# Reading the interface of a minibinder and a bacterial DUF1330 protein

The surface our binder covers lies where helices meet strands on a bacterial DUF1330 domain-containing protein. It mixes aromatic and aliphatic side chains with charged ones. The binder is a helical miniprotein of 64 residues.

Target sequence: MTAHVSVQIRIKDRAKLKEYASQAPATVAAHGGRFIVRGNVTEVLSGNADLDVVAMIEFPDAETARRWYNSAEYQALIPIREQGADMVFALVEMP

Starting binder sequence: VSERELMTLQAKVMWFGIATEDEDLEREAYRIAQKLLNAIEDGSYSEEEKQEIAKEAKELLKKQ

Co-folded model of the target and the binder:
């Protein structure tokens, strides 16, 4: 059953984010992932959040999403990712 | 154009749009990312259509 990874992004340094963005997409695609939703946060309607972008990545299944996230090629990008943005990744599965 | 290449381009264009400060490029990236997603999901796209969308994506990515 397909699984999703939600990504909530607060941008800190666009130059560092661009460096991350030049490398991360290939790792997602290599594991069969694709971006199905992306939007700018223009207004927080409720709650206490500081977010710029929300995205959703679809994977063939939850194990595949975990393998991608924990892969050496993706994990190597986390240091530059953290310099560019604060991101929250959540694995989302249907009940 | 292979499905893997379309998926790679889709992810690249999506991230290009997130990272750019240029509002025109952001809008263009969003449009092209949607075309790529549609081409990945919809089996009715011809090879010529997929190639043209891929070319559009590659031209956008040169503007980094």
């Amino acid at each position: 059953m397909t699984a999703h990874v939600s990504v909530q992004i607060r941008i800190k340094d666009r130059a560092k984010l661009k460096e991350y963005a030049s490398q991360a997409p290939a790792t997602v695609a290599a594991h069969g992932g694709r971006f199905i939703v992306r939007g700018n946060v223009t207004e927080v309607l409720s709650g206490n959040a500081d977010l710029d972008v929300v995205a959703m990545i679809e994977f063939p299944d939850a194990e595949t999403a975990r393998r991608w996230y924990n892969s050496a090629e993706y994990q190597a990008l986390i240091p530059i990712r953290e310099q560019g943005a604060d991101m929250v990744f959540a694995l989302v599965e249907m009940p | 154009v292979s499905e893997r290449e379309l998926m790679t381009l889709q992810a690249k264009v999506m991230w290009f749009g997130i990272a750019t400060e240029d509002e025109d490029l952001e809008r263009e990236a969003y449009r092209i990312a949607q075309k790529l997603l549609n081409a990945i999901e919809d089996g009715s796209y011809s090879e010529e259509e997929k190639q043209e969308i891929a070319k559009e994506a590659k031209e956008l990515l040169k503007k980094q």

All structures and outcomes here come from comparing computed predictions, and none is measured.

At the start, the binder's first helix lies across target Pro25 and Phe35, the following loop meets target Arg14, and the second helix reaches target Arg34 and Arg38. Each mutant is made from the best design so far and compared with it.

## The first helix and its neighbours

True or false: is M7G/A11R predicted to bind less tightly than the starting design?

Result: True, far less tightly. Binder Met7 originally rests on target Gly32 and Gly33, and binder Ala11 on target Pro25 and Phe35. The mutant cannot be placed reliably. Arginine may be too large for that space, and glycine may loosen the helix.

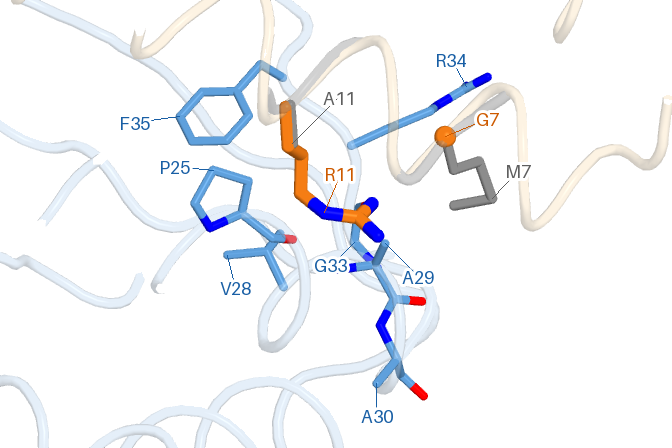
M7G/A11R laid onto the earlier pose near target Pro25, Gly33 and Phe35, with old side chains gray, new ones orange and target residues blue. Here and below, any dashes link polar atoms that lie close in one sampled model; a bond that most other predictions lack is treated as absent in the text.

Does W15F/E21D gain or lose predicted affinity?

Result: It gains, and becomes the best design so far. Binder Phe15 gives up the tryptophan's contacts with target Ile9, Leu17 and Met87, keeps Tyr20, Ala21, Pro25 and Phe35, and adds Ala24 and Val28. The smaller ring may fit the target helix better, although binder Asp21, still against target Arg14, could contribute.

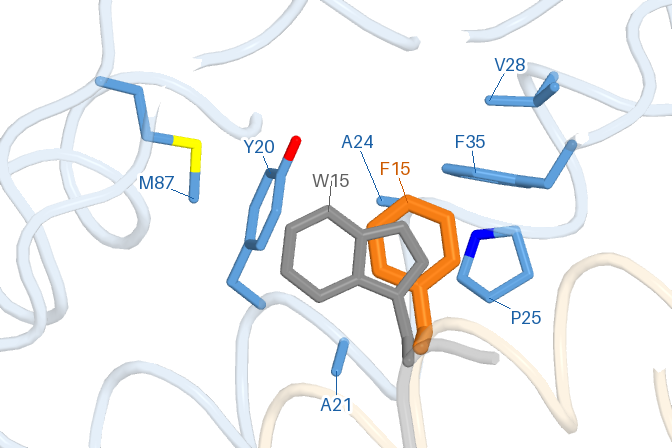
W15F among target Tyr20, Ala24, Pro25, Val28 and Phe35.

May I ask whether Q10D/A19W is bad news for modelled binding?

Result: Yes, very bad. Binder Gln10 normally hydrogen-bonds to the backbone of target Phe35, while binder Ala19 sits against target Leu17 and Lys18. No dependable pose emerges, perhaps because aspartate cannot replace that bond or tryptophan crowds its neighbours.

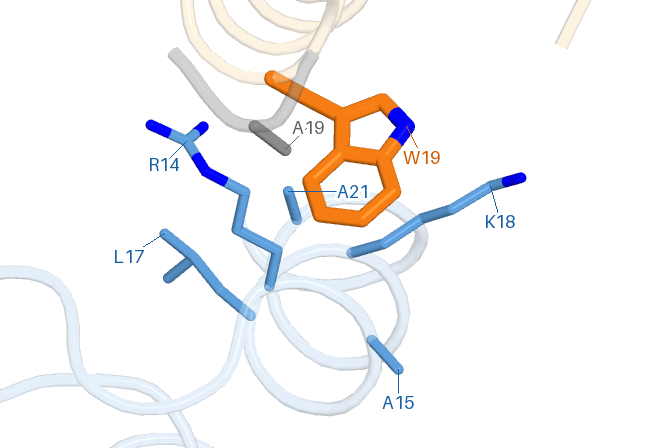
A19W beside target Arg14, Leu17 and Lys18.

Can A11F/Y30F be regarded as beneficial for predicted engagement?

Result: No, it is strongly detrimental, and the binder's placement becomes uncertain. Binder Tyr30 only grazes target Arg38 beforehand, so the likelier suspect is the ring replacing binder Ala11 against target Pro25 and Phe35.

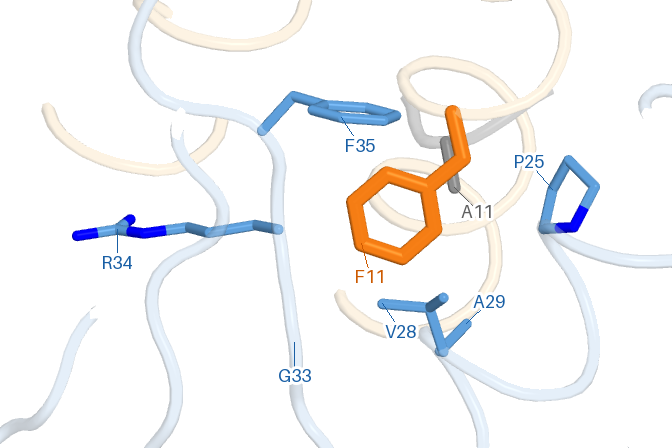
A11F near target Pro25, Val28 and Phe35.

True or false: is I18N/Y30E expected to bind less tightly than the best design so far?

Result: True, by a wide margin. Binder Ile18 nestles against target Ile9 and Arg38, whereas asparagine offers only a hydrogen bond to that arginine. Binder position 30 stays marginal, which suggests that the lost nonpolar packing matters.

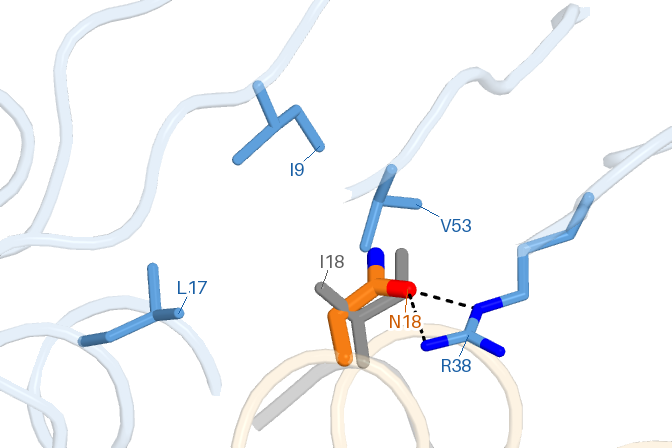
I18N near target Ile9, Arg38 and Val53.

Does A11M/L37Y gain or lose computed affinity?

Result: It loses. Binder Met11 adds contacts with target Val28 and Arg34, but binder positions 37 and 41 lose their packing against that arginine. Added bulk at either substituted site may push the second helix away.

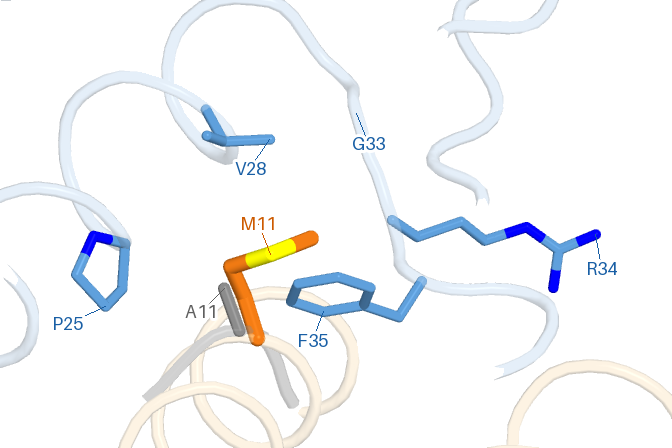
A11M beside target Pro25, Val28, Arg34 and Phe35.

Is R4F/I18S bad news for predicted binding?

Result: Yes, very bad. The substitutions replace binder Arg4, which touches target Ala30, and binder Ile18, leaving no trustworthy pose. As with asparagine, a polar residue may be a poor partner for target Ile9, though the phenylalanine could share the blame.

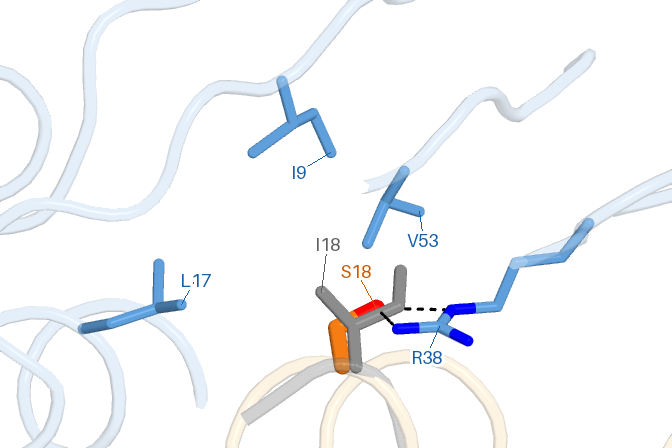
I18S near target Ile9, Leu17 and Arg38.

## Around target Arg34, Phe35 and Arg38

Can M7E/E26D be considered beneficial for modelled engagement?

Result: Yes, greatly, and both substitutions are carried forward. Binder position 7 trades contact with target Gly32 for a salt bridge to target Arg34, which binder Glu3 now pairs with too. Binder Asp26 preserves the salt bridge to target Arg38 and the hydrogen bond to target Asn40. The new charge pairing is a plausible cause, but the shorter acid may also help.

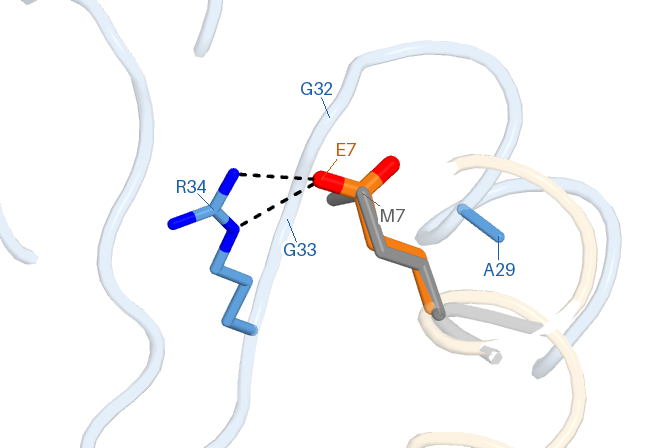
M7E beside target Gly32 and Arg34.

True or false: is Q10R/D26N predicted to weaken binding?

Result: True. Binder Arg10 keeps the hydrogen bond to the backbone of target Phe35 but brings positive charge near target Arg34. Binder Asn26 hydrogen-bonds to target Arg38 and Asn40 without a salt bridge. Both substitutions seem to match this basic surface less well.

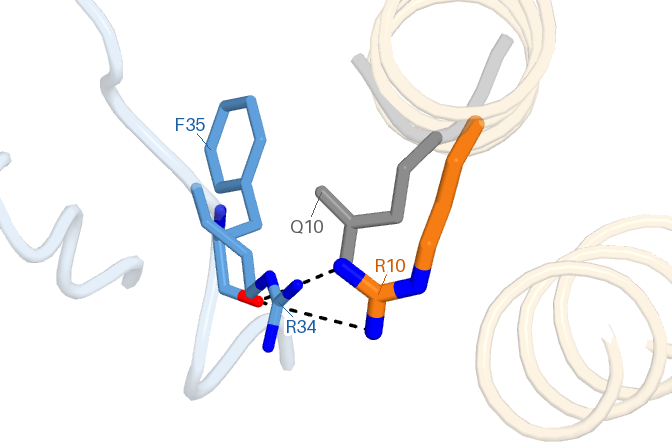
Q10R next to target Arg34 and Phe35.

Does F15W/E41D gain or lose expected affinity?

Result: It loses heavily. Binder Trp15 again reaches target Ile9 and Met87 while leaving Ala24 and Val28. Binder Asp41 forms a salt bridge with target Arg34, but binder Glu3 and Glu7 lose theirs. Either the larger ring or competition for the arginine could be responsible.

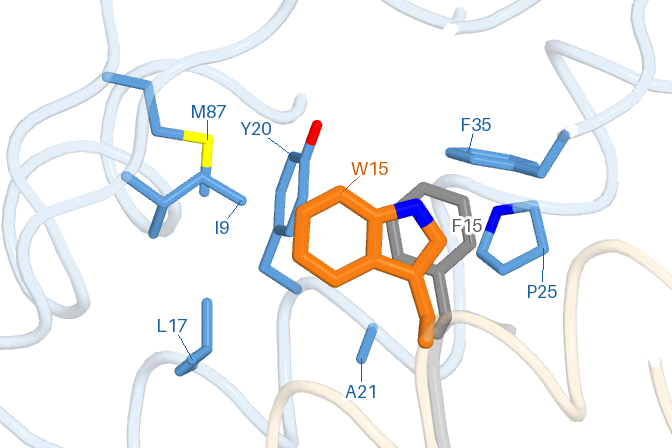
F15W among target Ile9, Tyr20, Phe35 and Met87.

Would you call E3R/L37P bad news for computed binding?

Result: Yes, severely so. Binder positions 3 and 7 lose their salt bridges to target Arg34. Binder Leu37 lies against target Arg34 and Ile36, whereas proline merely brushes the arginine and probably distorts the second helix.

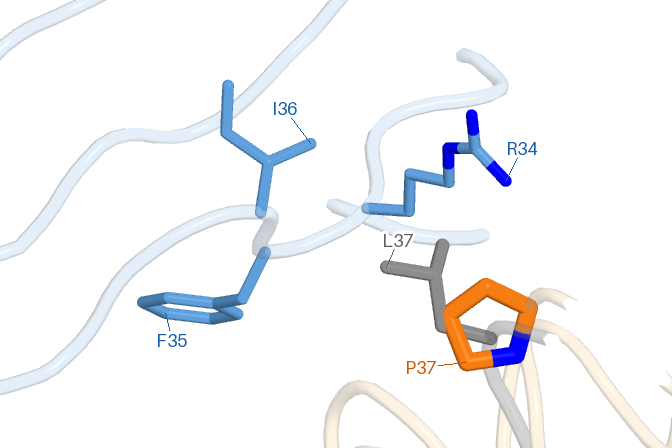
L37P near target Arg34 and Ile36.

Can E7A/T20Y be expected to benefit engagement?

Result: No, it is predicted to be highly detrimental. Binder Ala7 cannot pair with target Arg34. Binder position 20 exchanges a backbone hydrogen bond to target Arg14 for packing and hydrogen bonding with target Lys18, apparently too little compensation.

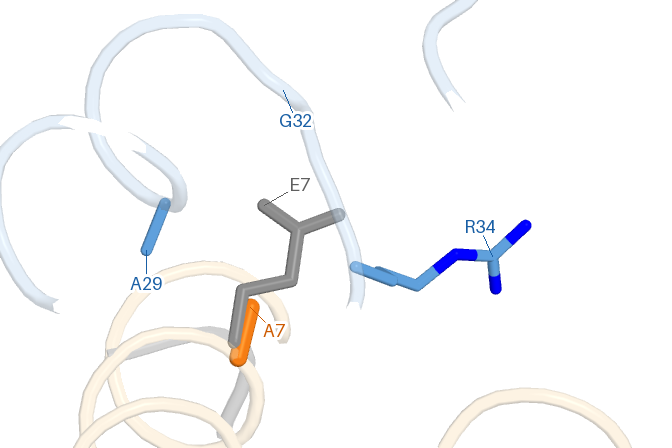
E7A near target Ala29, Gly32 and Arg34.

True or false: is E3L/M14V modelled to bind less tightly?

Result: False; predicted binding is tighter, making this the best design so far. Binder Val14 keeps the methionine's contacts with target Phe35 and Arg38, and binder Ile18 now reaches target Val53. The compact valine may let the helix settle, though its effect is not isolated. The gain comes despite binder position 3 losing its salt bridge to target Arg34.

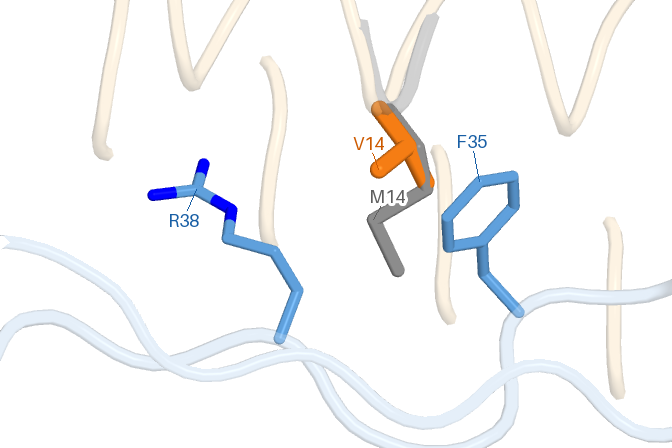
M14V against target Phe35 and Arg38.

## The loop and the rim

Does D21E/Y30H gain or lose predicted affinity?

Result: Neither; it is roughly conserved, and the mutant is not kept. Binder Glu21 adds a salt bridge to target Arg14, and binder His30 packs and hydrogen-bonds with target Arg38. The contacts do not explain why no gain follows.

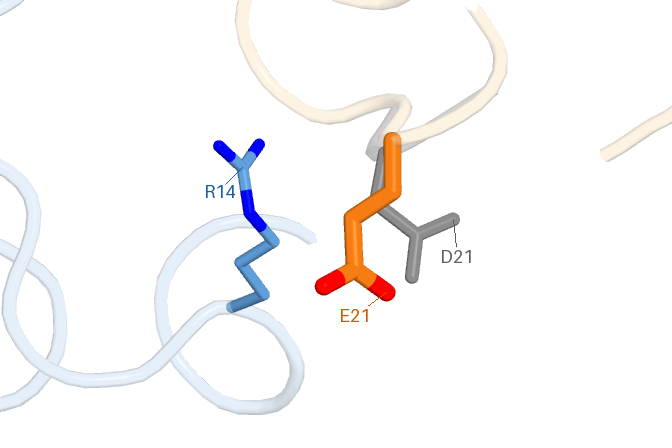
D21E beside target Arg14.

May I ask whether D21Y/L37I is bad news for expected binding?

Result: Yes, very bad. Binder Tyr21 still touches target Arg14, but the backbone of binder Ala19 loses its hydrogen bond there. Binder position 37 shifts from target Ile36 to Arg34, and binder Ile18 leaves target Ile9. Either substitution may disturb how the binder sits.

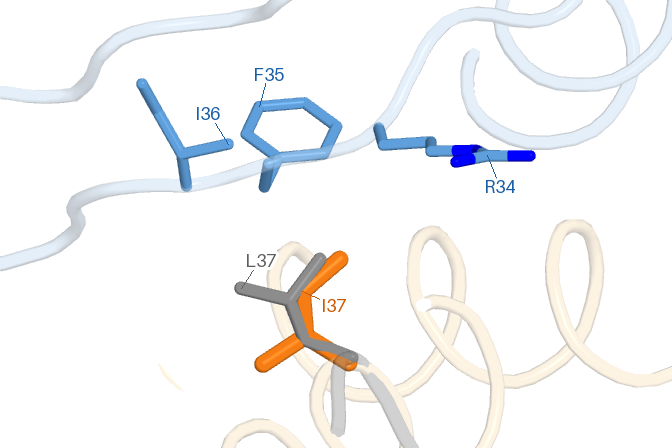
L37I near target Arg34, Phe35 and Ile36.

Can E41Q/E52R be regarded as beneficial for modelled engagement?

Result: No, it is essentially inconsequential and is not kept. Binder Gln41 removes a negative charge near target Glu58, so that repulsion seems minor. Binder position 52, in the third helix, has no lasting target contact in either form.

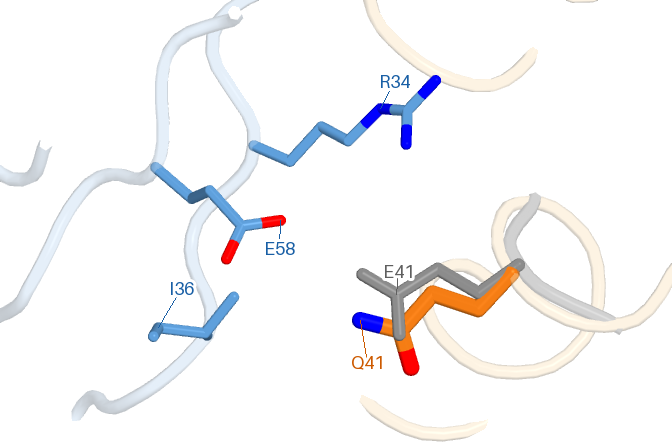
E41Q near target Arg34, Ile36 and Glu58.

True or false: is D21E/E52R predicted to bind less tightly?

Result: False; predicted binding is roughly equal, and the best design so far stands. Binder Glu21 touches target Arg14, this time without a salt bridge, suggesting that pairing is marginal. Binder Arg52 again finds no steady partner.

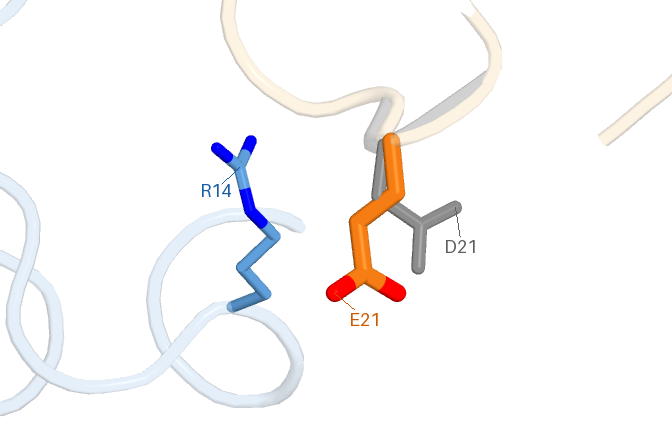
D21E next to target Arg14.

## The whole interface

The best design overall combines W15F/E21D, M7E/E26D and E3L/M14V. It has a confidently modelled interface and is predicted to bind far better than the start.

Final binder sequence: VSLRELETLQAKVVFFGIATDDEDLDREAYRIAQKLLNAIEDGSYSEEEKQEIAKEAKELLKKQ

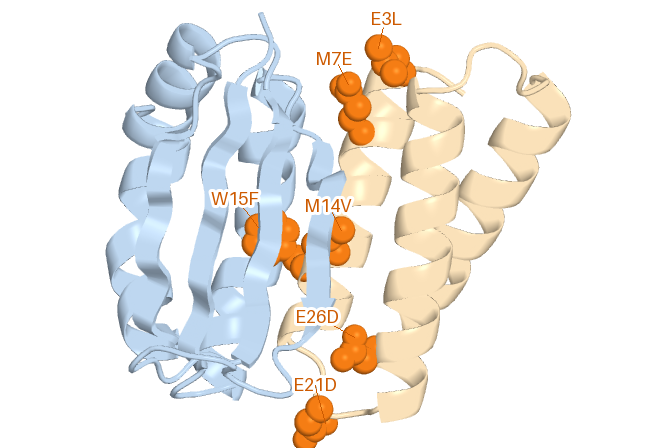
The final complex, with the target pale blue, the binder pale orange and side chains that differ from the start as orange spheres.

What does this target want? Because substitutions come in pairs, individual preferences are inferences. The predictions favor a compact nonpolar face on the binder's first helix: small Ala11 against target Pro25 and Phe35, Val14 beside target Phe35, aromatic Phe15 along the target helix, and Ile18 against target Ile9 and Val53.

Around that core, they favor binder acids at positions 7 and 26, facing target Arg34 and Arg38. They also favor keeping binder Gln10 for its hydrogen bond to the target backbone, binder Ala19 and either acid at position 21 near target Arg14, and binder Leu37 on target Ile36.

In the binder, the predictions argue against bulk at positions 11, 19 and 21, tryptophan at 15, polar residues at 18, replacing Leu37, and positive charge facing target Arg34.